# A nanobody against a bacterial methylase, round by round

Our target was a bacterial S-methylmethionine-dependent homocysteine/selenocysteine methylase.

Target sequence: MPALMYAGIVGPRGDAYETNHTITAEEAEEYHGEQLATLARAQVDLVEAMTFNSVPEVIGLSRAAARAGLPLSVSFTLDNSMSRLVSGPTLKDAIETVDGQTGDDRPAFYGINCSHPLEFMPAIEPGAWFERVRCLRPNAAMMDKISLCTLGHLEMGDPAGLGELMGGLARQYPHIDMWGGCCGTWETHLDEIARNVRQASAVDA

Starting nanobody: EVQLVESGGGLVQTGDSLRLSCAASGSIFNVISLAWFRQAPGKQRELVARVLDSGRKVYADFAKVRFTISRDTAKQTVYLQMSSLRPEDTAVYYCAVLTIQGRYWGQGTQVTVSS

None of these binders was made or tested; the structures and binding effects are all predictions.

## Where the three loops met the target

We began with S54T/R103D, numbering each chain sequentially rather than by an antibody scheme. The nanobody's S54, in CDR2, hydrogen-bonded to the backbone of target D104. Its R103, in CDR3, formed a salt bridge with target D45 and a backbone hydrogen bond with target A3.

This variant's predicted binding was weaker than that of the template, our best design so far, which was simply the starting nanobody. No reliable bound structure emerged. An aspartate facing D45 would plausibly turn attraction into repulsion, though S54T may have contributed.

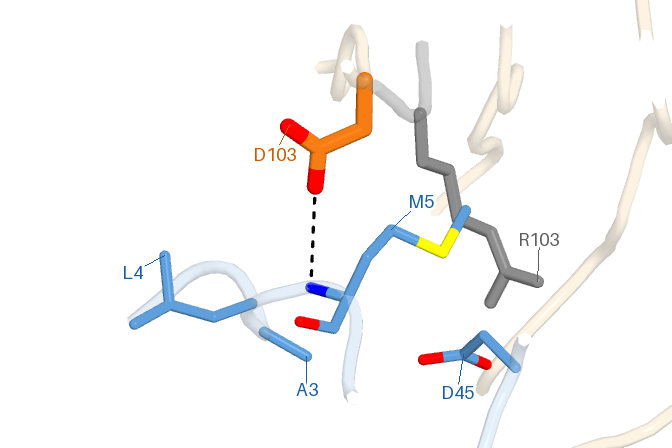
R103D is shown near target A3, M5 and D45, with the old side chain in gray, the new one in orange and the target's residues in blue. Only one of the repeated predictions is pictured each time, with dashes for its possible hydrogen bonds; the description keeps to bonds found in a majority of the models.

Round two tried R50E/Y104P. In CDR2, R50 hydrogen-bonded to the backbone of target G69 and lay against P71, while Y104 in CDR3 touched target P2. The pair was predicted to harm binding, and the variant could not be placed with confidence. Glutamate cannot donate a hydrogen bond as arginine does, and proline restricts the backbone, so either could have been responsible.

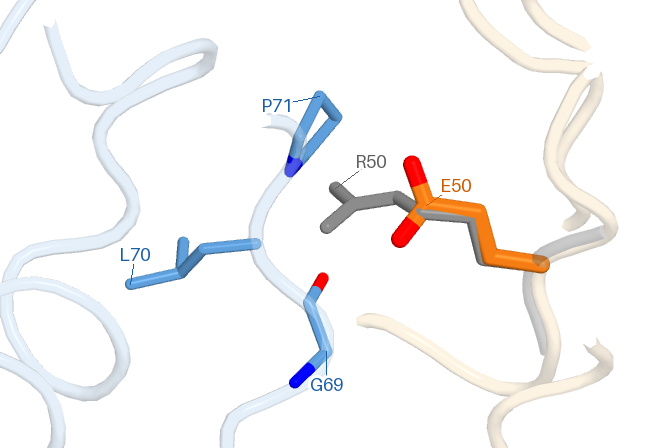
R50E is shown beside target G69, L70 and P71.

Next came I32V alone. In CDR1, I32 nestled against a hydrophobic patch made of target P71, A108 and F109. With valine in place, modelled binding was weaker than for the template, and the bound arrangement was uncertain. Valine is only one carbon smaller, which suggested that this patch needed the full reach of isoleucine.

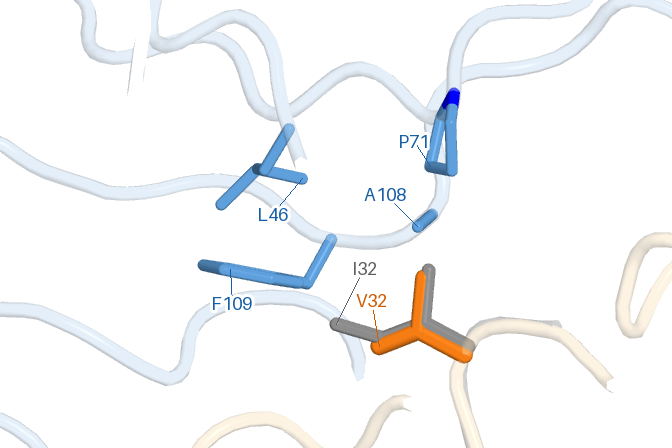
I32V is shown with target P71, A108 and F109.

Round four took us to CDR3 with I100V/Q101Y. I100 rested on target F109, R134 and M178, and Q101 hydrogen-bonded to target D177. Predicted binding dropped. Without a dependable structure, we could only infer that valine gave up some packing, that tyrosine disturbed the hydrogen bond, or both.

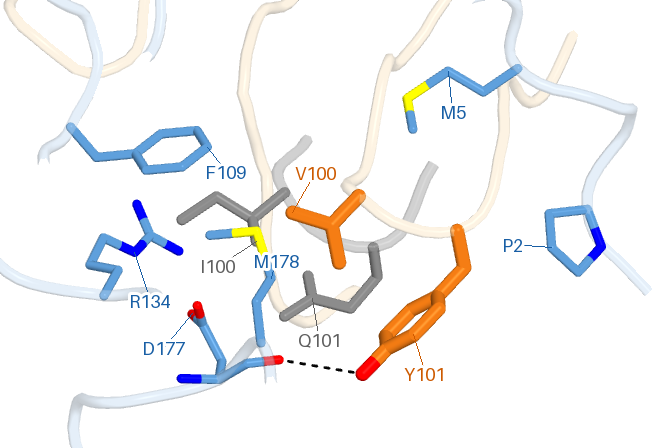
I100V/Q101Y is shown among target F109, R134, D177 and M178.

Round five combined N30S/L52K. N30, in CDR1, hydrogen-bonded to target R134 and D177, and L52, in CDR2, leaned on target P71. Set against the template, the variant was about equal in computed binding, and it was not kept.

Serine preserved both hydrogen bonds. Lysine only grazed target A66, L70 and D104 through R106, and the nanobody's R56 lost its hydrogen bond to A66. Both positions seemed to allow some variation, although opposing effects could have cancelled.

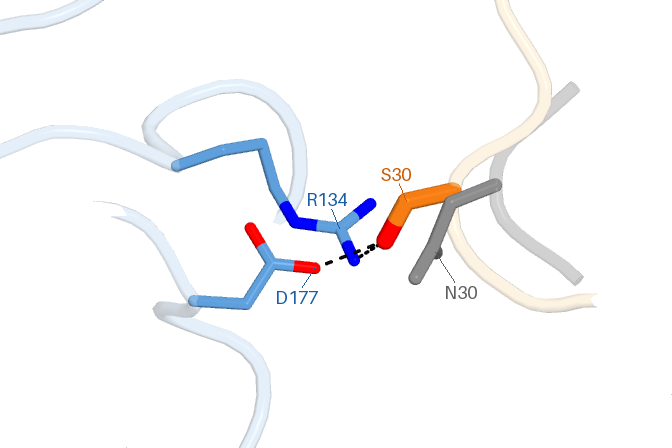
N30S is shown next to target R134 and D177.

In round six, S33P replaced a CDR1 serine that just brushed target P71. This variant's expected binding was weaker than the template's, and it had no well-defined placement. So faint a contact hardly explained the loss; proline may instead have distorted the backbone that positioned the neighbouring I32.

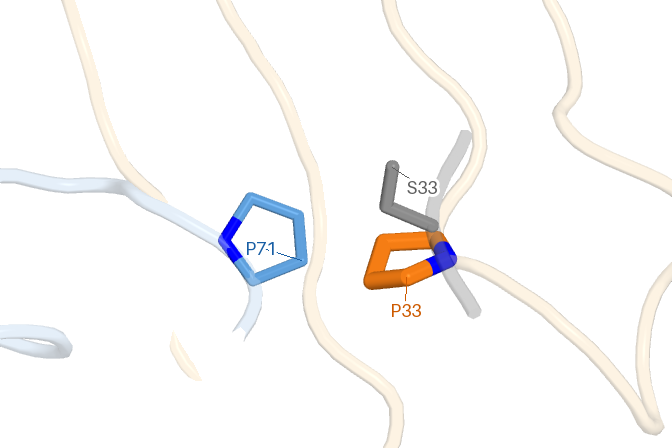
S33P is shown near target P71, with the variant laid onto the earlier design's pose.

## The helix end and the loop around target D45

Round seven was R56F/Y104Q. In CDR2, R56 lay against target A66, hydrogen-bonded to its backbone and formed a salt bridge with D105. Y104, as we saw, touched target P2. The combination was judged likely to be detrimental to binding, leaving the starting design as our template. No trustworthy complex emerged. Phenylalanine could supply neither of arginine's polar interactions, but losing the tyrosine ring may also have mattered.

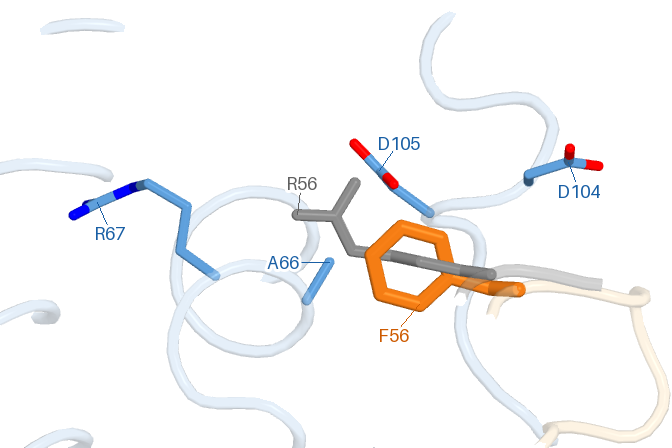
R56F is shown with target A66, R67, D104 and D105.

Round eight brought V58F/R103M. V58, in CDR2, touched target G69 just past the end of a helix, while R103 held target D45 and A3. With these replacements in place, predicted binding was far stronger, and the variant became the template.

F58 now covered target A68 as well as G69. M103 stayed against D45, without the salt bridge or, in this model, the backbone bond to A3. Alanine and glycine leave the backbone exposed, offering a good resting place for a flat ring. That was a plausible source of the gain, though this round did not separate the two replacements.

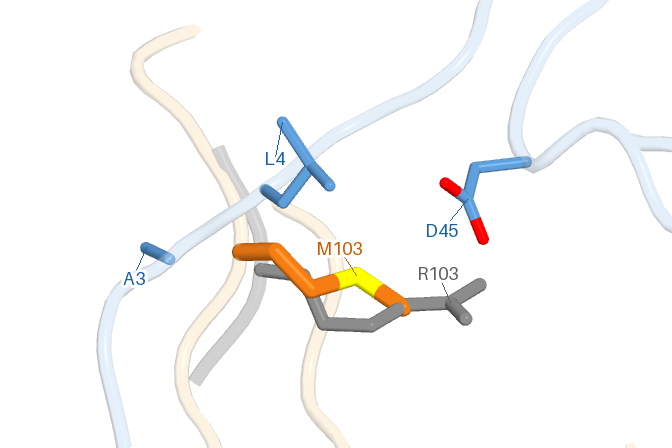
R103M is shown beside target A3, L4 and D45.

Round nine applied L52M/F58V, changing the leucine on target P71 and returning the residue over A68 and G69 to valine. Modelled binding fell sharply. M52 still touched P71, but V58 reached only G69, and the nanobody's framework residue R45 lost a backbone hydrogen bond to target Q43. The missing ring was the likelier cause, although methionine could have played a part.

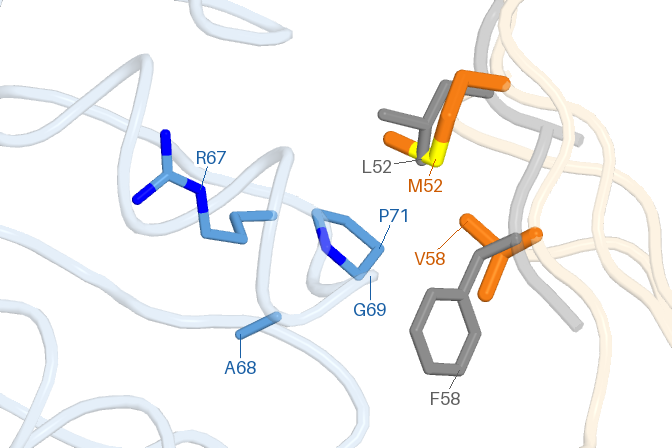
L52M/F58V is shown with target A68, G69 and P71.

Round ten tried L98Q in CDR3, where leucine sat against target M5, D45 and P71. Compared with the template, the variant was indistinguishable in predicted binding, so leucine stayed. Glutamine kept the M5 contact and added a hydrogen bond to the backbone of D45, but both it and the nanobody's I32 lost their packing against P71. The polar gain may have roughly paid for the hydrophobic loss.

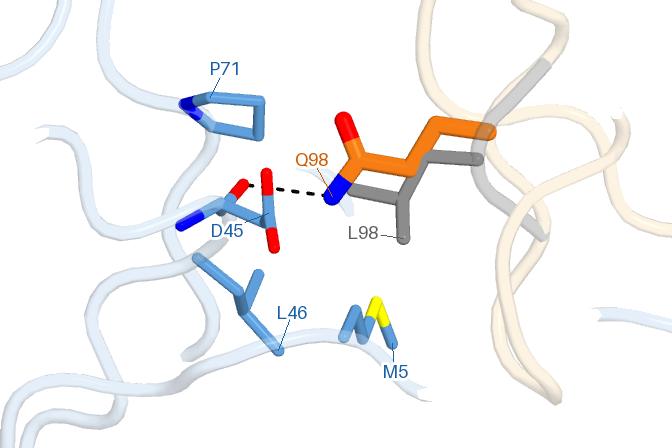
L98Q is shown among target M5, D45 and P71.

## The surface from target A68 to P71

Round eleven introduced I32E/L52E. Both original side chains touched target P71, and I32 also reached A108 and F109. Here the computed binding was far weaker than the template's, with no convincing bound arrangement. Burying carboxylates against a nonpolar surface strips away their water without offering a partner, which probably explained the loss, though we could not apportion it.

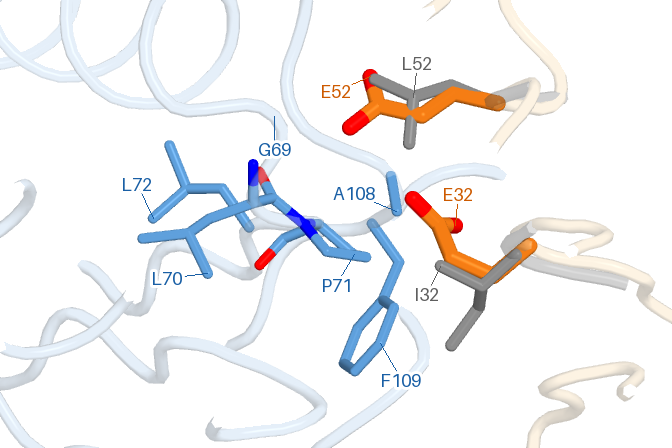
I32E/L52E is shown near target P71, A108 and F109, with the variant laid onto the earlier design's pose.

Round twelve paired R50P/L52I in CDR2. Both old residues lay on target P71, and R50 also bonded to the backbone of G69. The pair was predicted to be severely detrimental to binding, and the variant's position remained unresolved. Proline would remove that hydrogen bond and might bend the start of the loop, while isoleucine's branching could have added strain.

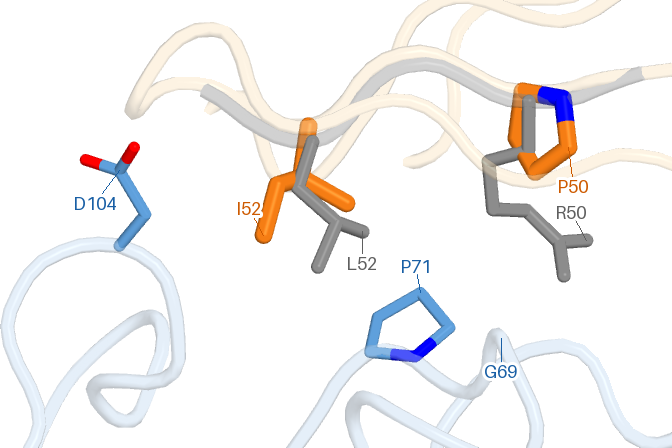
R50P/L52I is shown near target G69, P71 and D104, with the variant laid onto the earlier design's pose.

In round thirteen, F58K changed only the ring lying over target A68 and G69. With lysine in place, expected binding was far weaker than for the template, so F58 stayed. We had no reliable new contacts to inspect, but this round did isolate the position. A flexible, charged chain apparently could not substitute for a broad aromatic face.

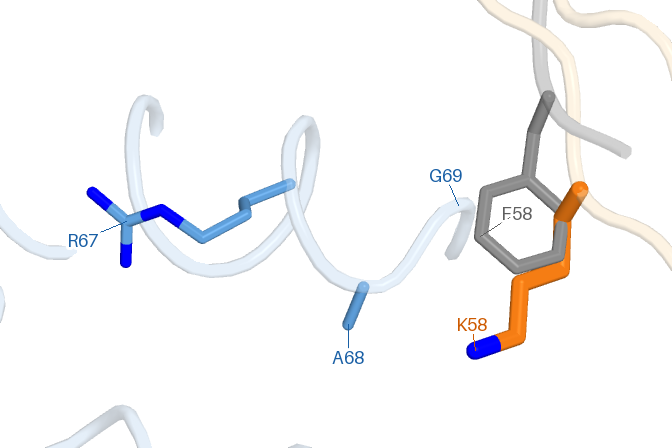
F58K is shown beside target R67, A68 and G69.

## Around target D177 and D45

Round fourteen was I100R. In the template, this CDR3 isoleucine contacted target F109, R134, D177 and M178. Predicted binding rose, and I100R joined V58F/R103M in the template.

Arginine kept the packing against F109, R134 and M178 and added a salt bridge with D177. It also brought a positive charge close to target R134, and the nanobody's N30 lost its hydrogen bond to that residue. The salt bridge presumably outweighed these costs, with arginine's long stem doing the job of isoleucine.

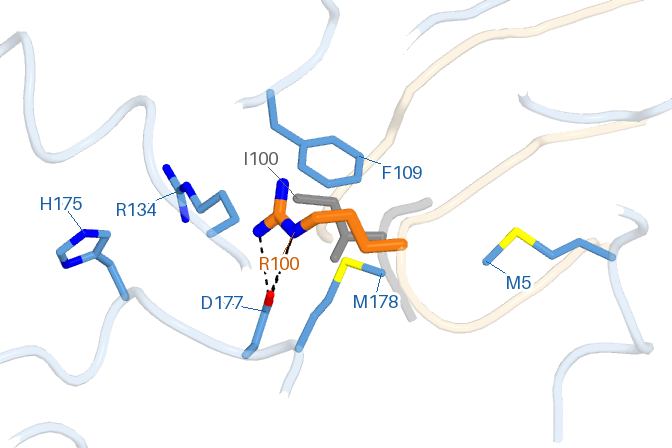
I100R is shown among target F109, R134, D177 and M178.

Round fifteen tried N30K/I32V in CDR1. At this point N30 hydrogen-bonded to target D177, and I32 rested on P71 and F109. Set against the template, the variant was far inferior in modelled binding and was dropped.

Yet K30 formed a salt bridge with D177, and V32 kept both its partners, so the contacts did not explain the result. Valine alone had been unfavourable in round three, and lysine may have crowded more positive charge near the nanobody's R100 and the target's R134.

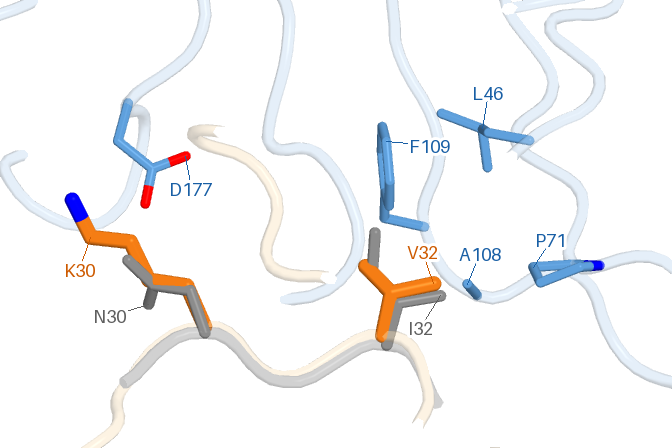
N30K/I32V is shown with target P71, F109 and D177.

Round sixteen combined L52M/M103K. L52 touched target P71. In the current template, M103 lay against target M5 and D45 and made the backbone hydrogen bond with A3. This variant's predicted binding was stronger than the template's, and both replacements were kept.

M52 spread across target G69, L70 and P71. K103 gave up the M5 contact but held the A3 bond and restored a salt bridge with D45. Wider packing, charge pairing or both could have produced the gain.

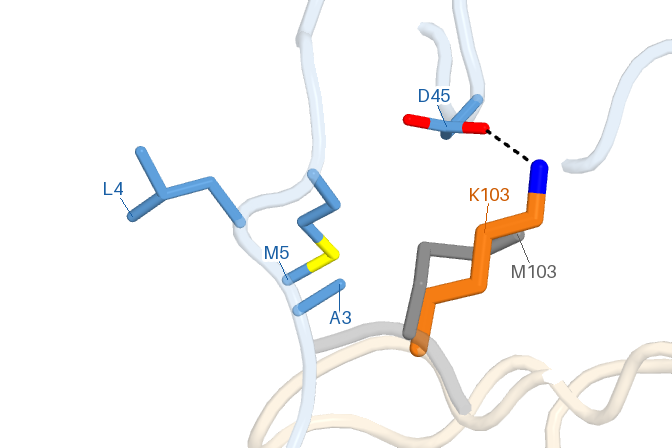
M103K is shown beside target A3, M5 and D45.

## The whole interface

The best design overall carried L52M/V58F/I100R/R103K. Its interface was modelled with confidence, and its predicted binding was far stronger than the starting nanobody's.

Final nanobody: EVQLVESGGGLVQTGDSLRLSCAASGSIFNVISLAWFRQAPGKQRELVARVMDSGRKFYADFAKVRFTISRDTAKQTVYLQMSSLRPEDTAVYYCAVLTRQGKYWGQGTQVTVSS

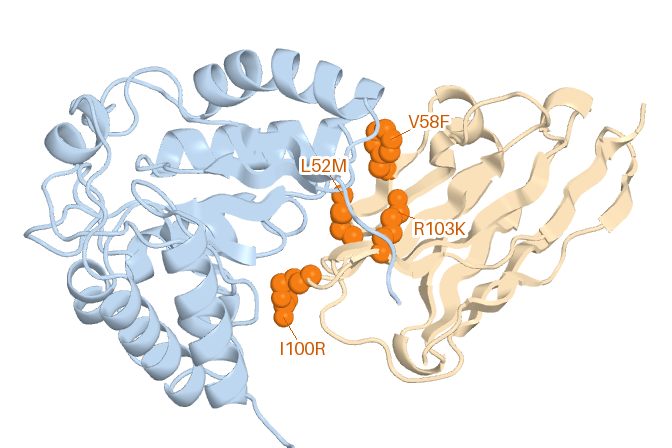
The whole final complex is shown with the target in pale blue, the nanobody in pale orange and the side chains of L52M/V58F/I100R/R103K as orange spheres.

So what did this target want? The predictions favoured nonpolar cover around target P71, supplied by the binder's I32, M52 and L98, together with an aromatic ring at binder position 58 over target A68 and G69. They also favoured long, positive side chains facing the target's aspartates: R100 at D177, K103 at D45 and R56 at D105. The binder's N30, R50, S54 and Q101 supplied hydrogen bonds, though none was examined alone.

The predictions argued against shortening the binder's I32, putting proline at 33 or trading F58 for lysine. Less directly, through paired replacements, they disfavoured valine at 58, lysine at 30, proline at 50 or 104, and acidic side chains facing target P71 or D45.